# Nanobody variants against alkaline shock protein 23

The surface that the nanobody covered on alkaline shock protein 23 from Clostridia consisted of β-strands and adjoining loops, with a mix of charged and nonpolar side chains. All structures and binding changes were computed from predicted interfaces, not measured.

Target sequence: MSENKIAGGQIEIADEVIGVIAVTSALEVEGVSGNVSKALTEFFGKKGQTRCVKVAKDENEVVLDMDIIVNFGTKVQTVAEEVQKKVKSAVETMTGLQVPVVNVCVSGIVKEKAVKVQEEE

Starting nanobody: QLQLVESGGGLVQAGGSMRLSCAASGSVQYYKMGWHRQAPGKQRELVAAIWFGKITYDDSVKGRFTISRDNTKNTVYLQMNSLKVEDTAVYYCARLTMRGNGPIYWGQGTQVTVSS

A model of the two together, with the target as the first chain:
């Protein structure tokens, strides 16, 4: 558990908050499929999107393990690396914690019919 | 990659206890770590896994084996109680995949032999 102390108080950041930051920032990466379709629902189960991220803390450090689904046609390795960078930066910036490891597993690929069809000019 | 060195194996009577140790060349606290075993003529199978406070056991050892770790010593332990002849195997410490608990890499193994 990471703690920052001032003037007799303690600040603790819940795993759930870190998870939301991680998922939200991962979804901002081009090529990540997170809020769409049946594939997302099957991956997260009943509890929703935060099941795709596991958070582990020790003092001032956080380790994240994320499952992502990417859109068909993307450079999978590039998307995964961008997720690592974006998530690390967002969590460190918003919480002040150090994020030495972000594990990313690309666990699926989907073709976003509704989104890709609607994007045609 | 971490170097993993298992120790603590040997010969033990059925019903006895034994503790295996896995010394790592660096920090293990950030990784999912665990133990696999391979009995004669069988495939390597997961015994136990640990990632922070999240622990998984194979059904055949649940209640008898306990996995733990000491992050200050970079060491993962497997406490084995109520040992059975069926527990005879080479035990491997491994860094595990987050999904499926497959070994990413493992040490040389330590032999555990349970006599009746």
């Amino acid at each position: 558990m990471s703690e920052n102390k001032i003037a007799g108080g303690q600040i603790e950041i819940a795993d759930e908050v870190i998870g939301v930051i991680a998922v939200t920032s991962a979804l901002e990466v081009e090529g990540v499929s997170g809020n769409v379709s049946k594939a997302l629902t099957e991956f997260f189960g009943k509890k929703g999107q935060t099941r795709c991220v596991k958070v582990a803390k020790d003092e001032n450090e956080v380790v994240l393990d994320m499952d992502i689904i990417v859109n068909f046609g993307t450079k999978v390795q590039t998307v995964a690396e961008e997720v690592q960078k974006k998530v690390k930066s967002a969590v460190e910036t918003m919480t002040g914690l150090q994020v030495p490891v972000v594990n990313v597993c690309v666990s699926g690929i989907v073709k976003e019919k509704a989104v890709k069809v609607q994007e045609e000019e | 990659q971490l170097q993993l060195v298992e120790s603590g194996g040997g010969l033990v009577q059925a019903g006895g206890s034994m503790r295996l140790s896995c010394a790592a060349s660096g920090s293990v606290q950030y990784y999912k770590m665990g133990w696999h075993r391979q009995a004669p003529g069988k495939q390597r199978e997961l015994v136990a896994a640990i990632w922070f406070g999240k622990i998984t056991y194979d059904d055949s050892v649940k209640g008898r084996f306990t996995i733990s770790r000491d992050n200050t010593k970079n060491t993962v332990y497997l406490q084995m109680n109520s040992l059975k002849v069926e527990d005879t195997a080479v035990y491997y410490c491994a860094r595990l995949t987050m999904r499926g608990n497959g070994p990413i890499y493992w040490g040389q193994g330590t032999q555990v032999t349970v006599s009746s």

Numbering is sequential along each chain, and all replacements were in the binder.

## The three binding loops

The starting design could not be placed reliably on the target, so its contacts were unknown. Arg99Leu, in CDR3, was evaluated, and the predicted verdict was a loss. The variant's placement was also uncertain, leaving the cost of removing this charge unexplained.

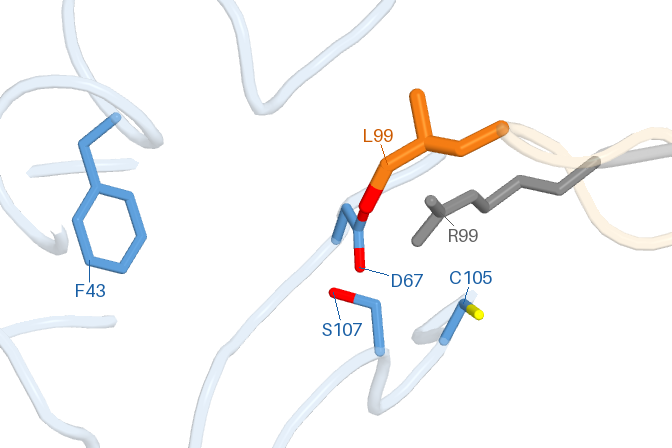
Arg99Leu, with the old side chain gray, the new one orange, and target Asp67 and Cys105 blue. Dashes in these pictures mark polar contacts in a single prediction; the discussion ignores those that don't recur across predictions.

Gln29Asn/Phe52Ile shortened a CDR1 amide and removed a CDR2 aromatic ring, neither with known contacts. If introduced, the pair was expected to weaken binding. No dependable complex emerged to show why.

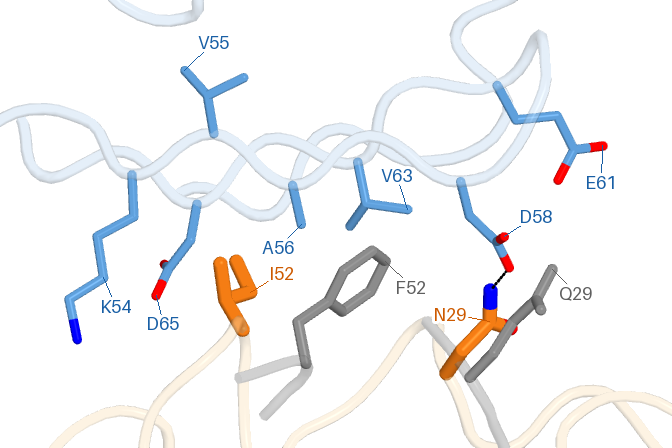
Gln29Asn/Phe52Ile with target Ala56, Asp58, Glu61 and Val63.

Met98Tyr/Arg99Met changed adjacent CDR3 residues whose partners were likewise unknown. For predicted binding, it was inconsequential. Placement remained unresolved, and the starting design was retained.

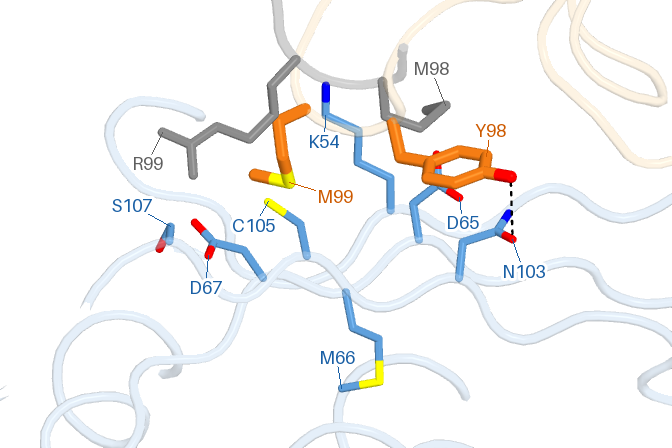
Met98Tyr/Arg99Met with target Lys54, Asp65, Asp67 and Cys105.

Gly53Lys/Thr97Ser added a charge to CDR2 and trimmed a CDR3 side chain. With it, the modelled binder appeared to bind more tightly, and this became the best design so far. The complex was now well defined: Lys53 lay against target Asp58 in a salt bridge, while Ser97 made no lasting contact. Charge pairing plausibly helped, although neither replacement was tested alone.

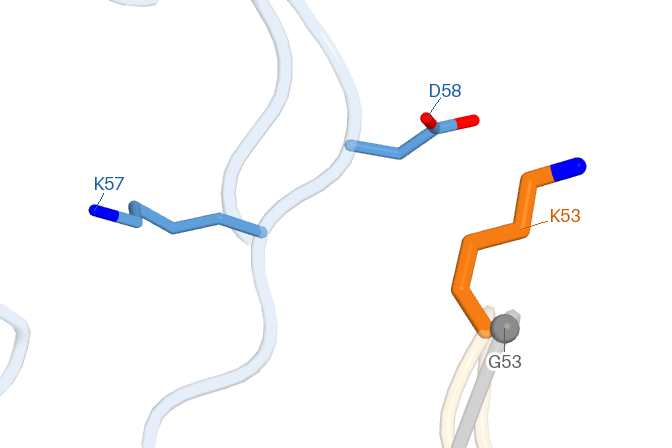
Gly53Lys with target Lys57 and Asp58, the earlier binder superimposed on the new complex.

## CDR contacts along the target strands

Tyr30Ala/Lys53Tyr replaced that lysine and a tyrosine that hydrogen-bonded to target Glu61 and touched Val63, Pro100 and Val101. The predicted consequence was greatly weakened binding. The binder no longer had a clear position, probably reflecting the combined loss of aromatic packing and charge pairing.

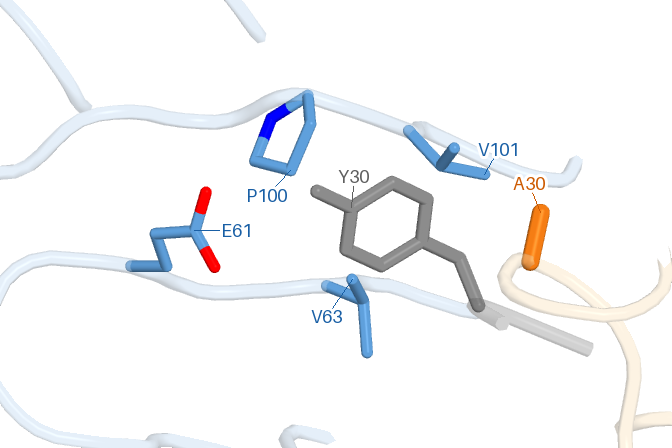
Tyr30Ala overlaid on the earlier complex, with target Glu61, Val63, Pro100 and Val101.

Lys54Arg/Asn101Gly altered binder Lys54, which hydrogen-bonded to the backbone of target Val55 and touched Ala56, and binder Asn101, which had no stable partner. The computed verdict was a large loss. The complex became uncertain, and the former contacts offered no clear explanation.

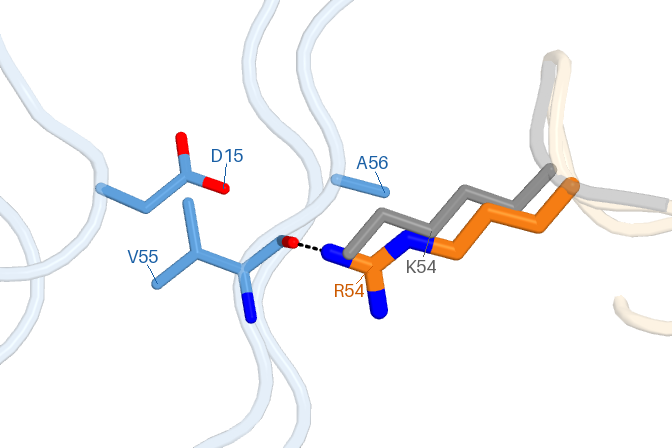
Binder Lys54Arg with target Asp15, Val55 and Ala56.

Tyr31Arg/Lys54Arg combined the same arginine with replacement of a tyrosine resting on target Val101 and Asn103. With both introduced, binding was expected to stay about the same, and the variant was not kept. Arg54 preserved the lysine's contacts, Arg31 made no steady ones, and binder Arg99 stopped packing against target Asp67. Arg54 thus seemed tolerable, suggesting that the preceding loss involved Gly101, perhaps through loop flexibility.

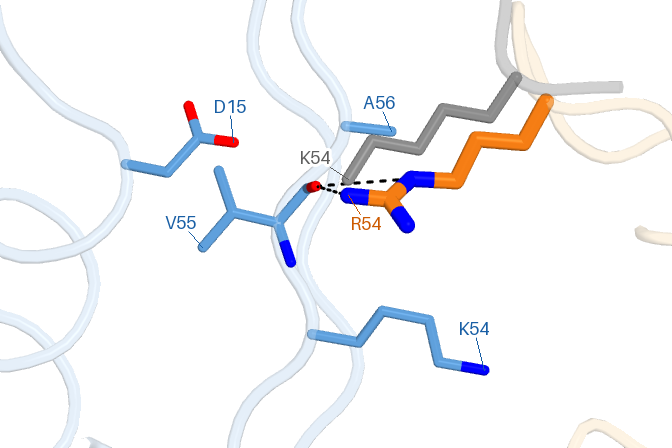
Binder Lys54Arg with target Asp15, Lys54, Val55 and Ala56.

Phe52Trp/Arg99Lys changed two well-connected residues. Phe52 touched target Ala56, Lys57, Asp58, Glu61 and Val63, while Arg99 formed salt bridges with target Asp65 and Asp67 and touched Cys105. For predicted binding, the pair was very harmful, and no reliable arrangement remained. Tryptophan may have been too bulky, or lysine less able to span two carboxylates.

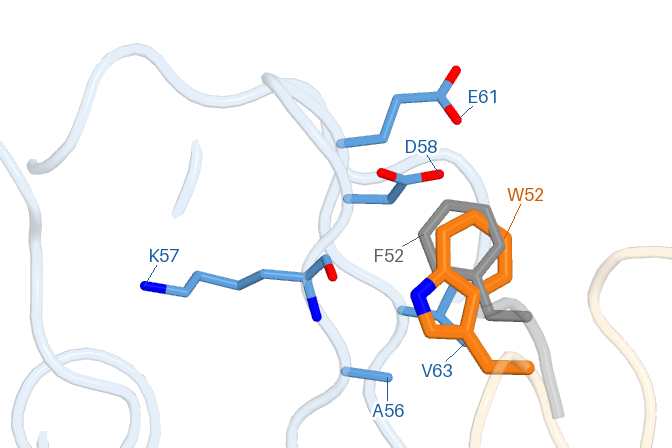
Phe52Trp with target Ala56, Lys57, Asp58, Glu61 and Val63.

Lys54Phe/Met98Trp replaced the binder's backbone-binding lysine and a methionine lying against target Lys54 and Asp65. With these aromatics, the modelled binder appeared to bind far less tightly and lacked a defined position. Phenylalanine's side chain cannot donate a hydrogen bond, and tryptophan may have crowded the strands.

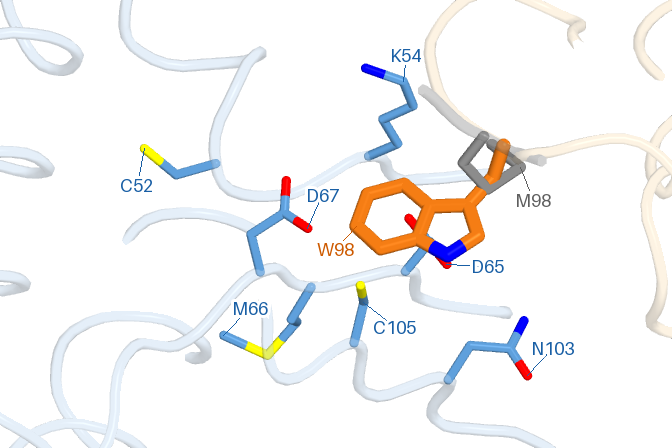
Met98Trp overlaid on the earlier complex, with target Lys54, Asp65 and Asp67.

## CDR2 and the patch around target Ala56

Trp51Asp/Met98Tyr changed the same methionine and a tryptophan covering target Lys54, Val55, Ala56 and Val63. The predicted consequence was weakened binding, with no trustworthy new contacts. A carboxylate probably suited this largely nonpolar patch poorly, though the tyrosine may have contributed.

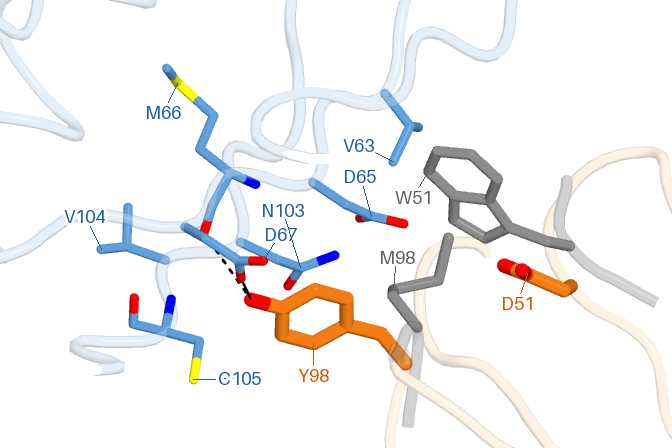
Trp51Asp/Met98Tyr with target Val63, Asp65, Asp67 and Asn103.

Lys54Ala truncated the binder side chain that reached target Val55 and Ala56. The computed verdict was a loss, and placement became doubtful. This single replacement suggested that the long hydrogen-bond donor was useful, consistent with arginine being tolerated there.

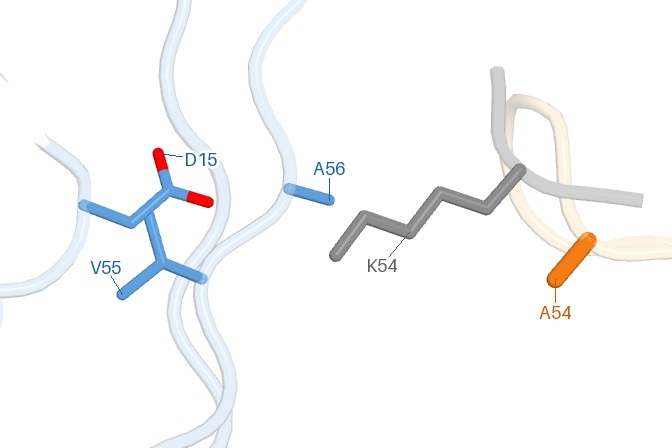
Binder Lys54Ala with target Asp15, Val55 and Ala56.

Trp51Asn/Arg99Lys replaced the tryptophan over target Ala56 and the arginine bridging target Asp65 and Asp67. If introduced, it was expected to weaken binding sharply. The interface could not be resolved. Both Lys99 variants had now fared badly, but a polar asparagine on the nonpolar patch was also a plausible cause.

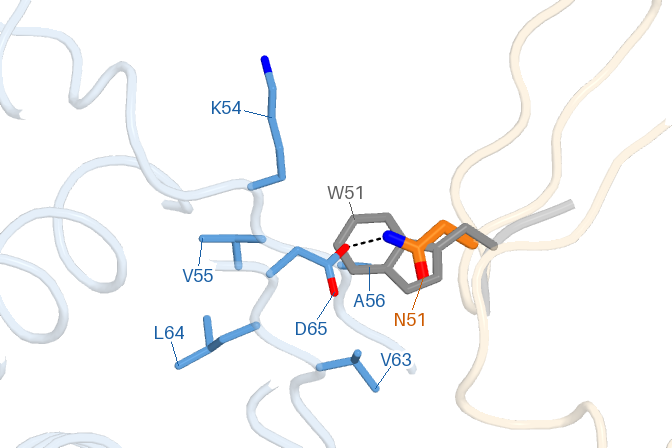
Trp51Asn with target Lys54, Val55, Ala56 and Val63.

Trp51Leu changed only that tryptophan, which spanned target Lys54 to Ala56 and Val63. For predicted binding, it was highly beneficial, and the variant became the best design so far. Leu51 touched only target Ala56, but binder Arg95 gained a hydrogen bond to target Asn103, and binder Met98 reached target Val63. A smaller, still hydrophobic side chain may have let CDR3 settle closer.

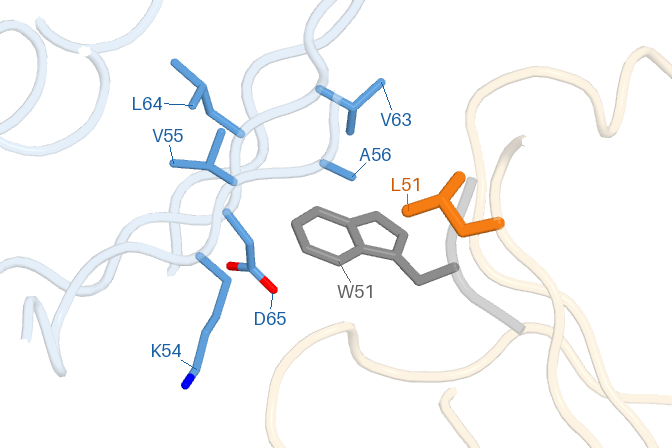
Trp51Leu with target Lys54, Val55, Ala56 and Val63.

## CDR3 at the target aspartates, and flanking loop positions

Met98Lys/Arg99Met replaced the methionine touching target Lys54, Val63 and Asp65 and the arginine paired with target Asp65 and Asp67. With it, the modelled binder appeared to bind much less tightly. Lys98 lost the Val63 contact, Met99 touched both aspartates without salt bridges, and binder Arg95 lost its hydrogen bond. Lost charge pairing and repulsion from target Lys54 were likely contributors.

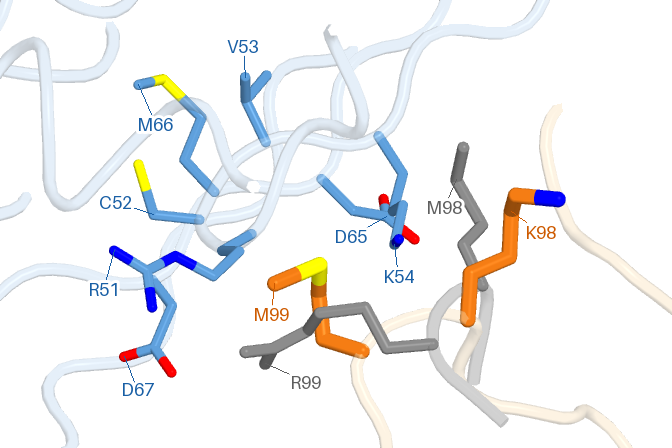
Met98Lys/Arg99Met with target Cys52, Lys54, Asp65 and Asp67.

Met98Phe altered only the methionine against target Lys54, Val63 and Asp65. The predicted consequence was weakened binding. Phenylalanine kept those partners and added target Ala56, so contacts alone did not explain the result. A rigid ring may have fitted less comfortably than a flexible chain.

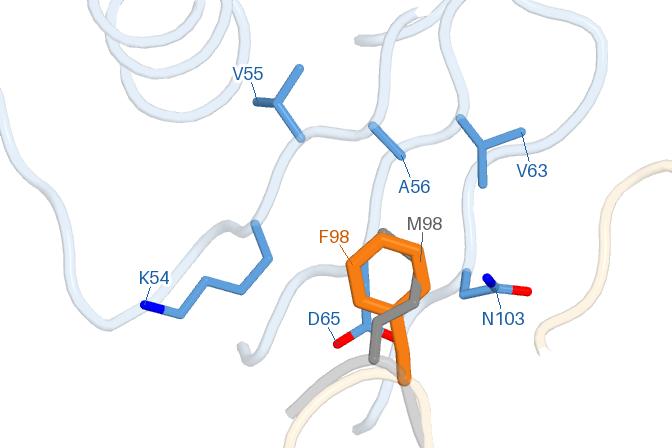
Met98Phe with target Lys54, Ala56, Val63 and Asp65.

Ile55Thr/Gly100Ser changed a CDR2 and a CDR3 residue, neither in sustained contact with the target. The computed verdict was a gain, and both were kept. The new residues made no steady contacts either, but binder Leu51 reached target Val63, while binder Arg95 lost its bond to target Asn103. An indirect effect on loop shape was possible, though neither replacement could be credited alone.

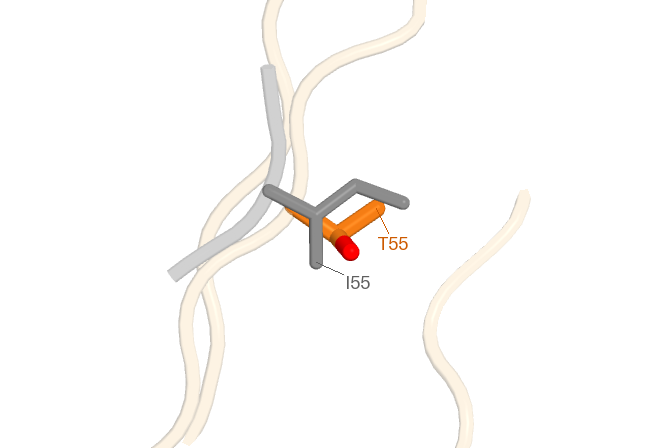
Ile55Thr, with no target residue near enough to be drawn.

## The complete interface

The best design overall carried Trp51Leu/Gly53Lys/Ile55Thr/Thr97Ser/Gly100Ser. It had a confidently modelled interface and was predicted to bind far better than the start.

Final nanobody: QLQLVESGGGLVQAGGSMRLSCAASGSVQYYKMGWHRQAPGKQRELVAAILFKKTTYDDSVKGRFTISRDNTKNTVYLQMNSLKVEDTAVYYCARLSMRSNGPIYWGQGTQVTVSS

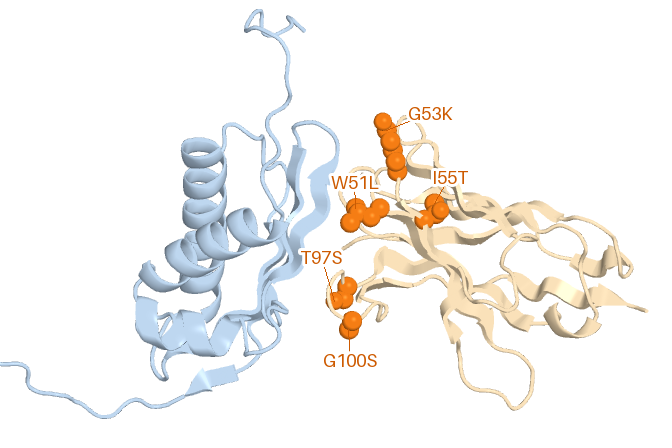
The final complex, with the target pale blue, the binder pale orange and the side chains that differ from the start as orange spheres.

The predictions favored hydrophobic packing over target Ala56 and Val63, flanked by positive charges facing acidic residues. In the binder, that meant a modest aliphatic Leu51, an aromatic Phe52 and a flexible Met98, whose backbone also hydrogen-bonded to target Asp65. Binder Tyr30 added packing and a hydrogen bond to target Glu61. Arg99 paired with target Asp65 and Asp67, while Lys53 rested on target Asp58 and now paired with Glu59. A long hydrogen-bond donor was favored at binder position 54, although it was not among the final contacts.

The predictions argued against bulky rings at binder positions 51 and 98 and truncation at 54. Less directly, through paired replacements, they disfavored polar residues at 51 and the loss of Tyr30 or Phe52. Replacing Arg99 never improved predicted binding, and a side chain that touched more of the target was not necessarily a better fit.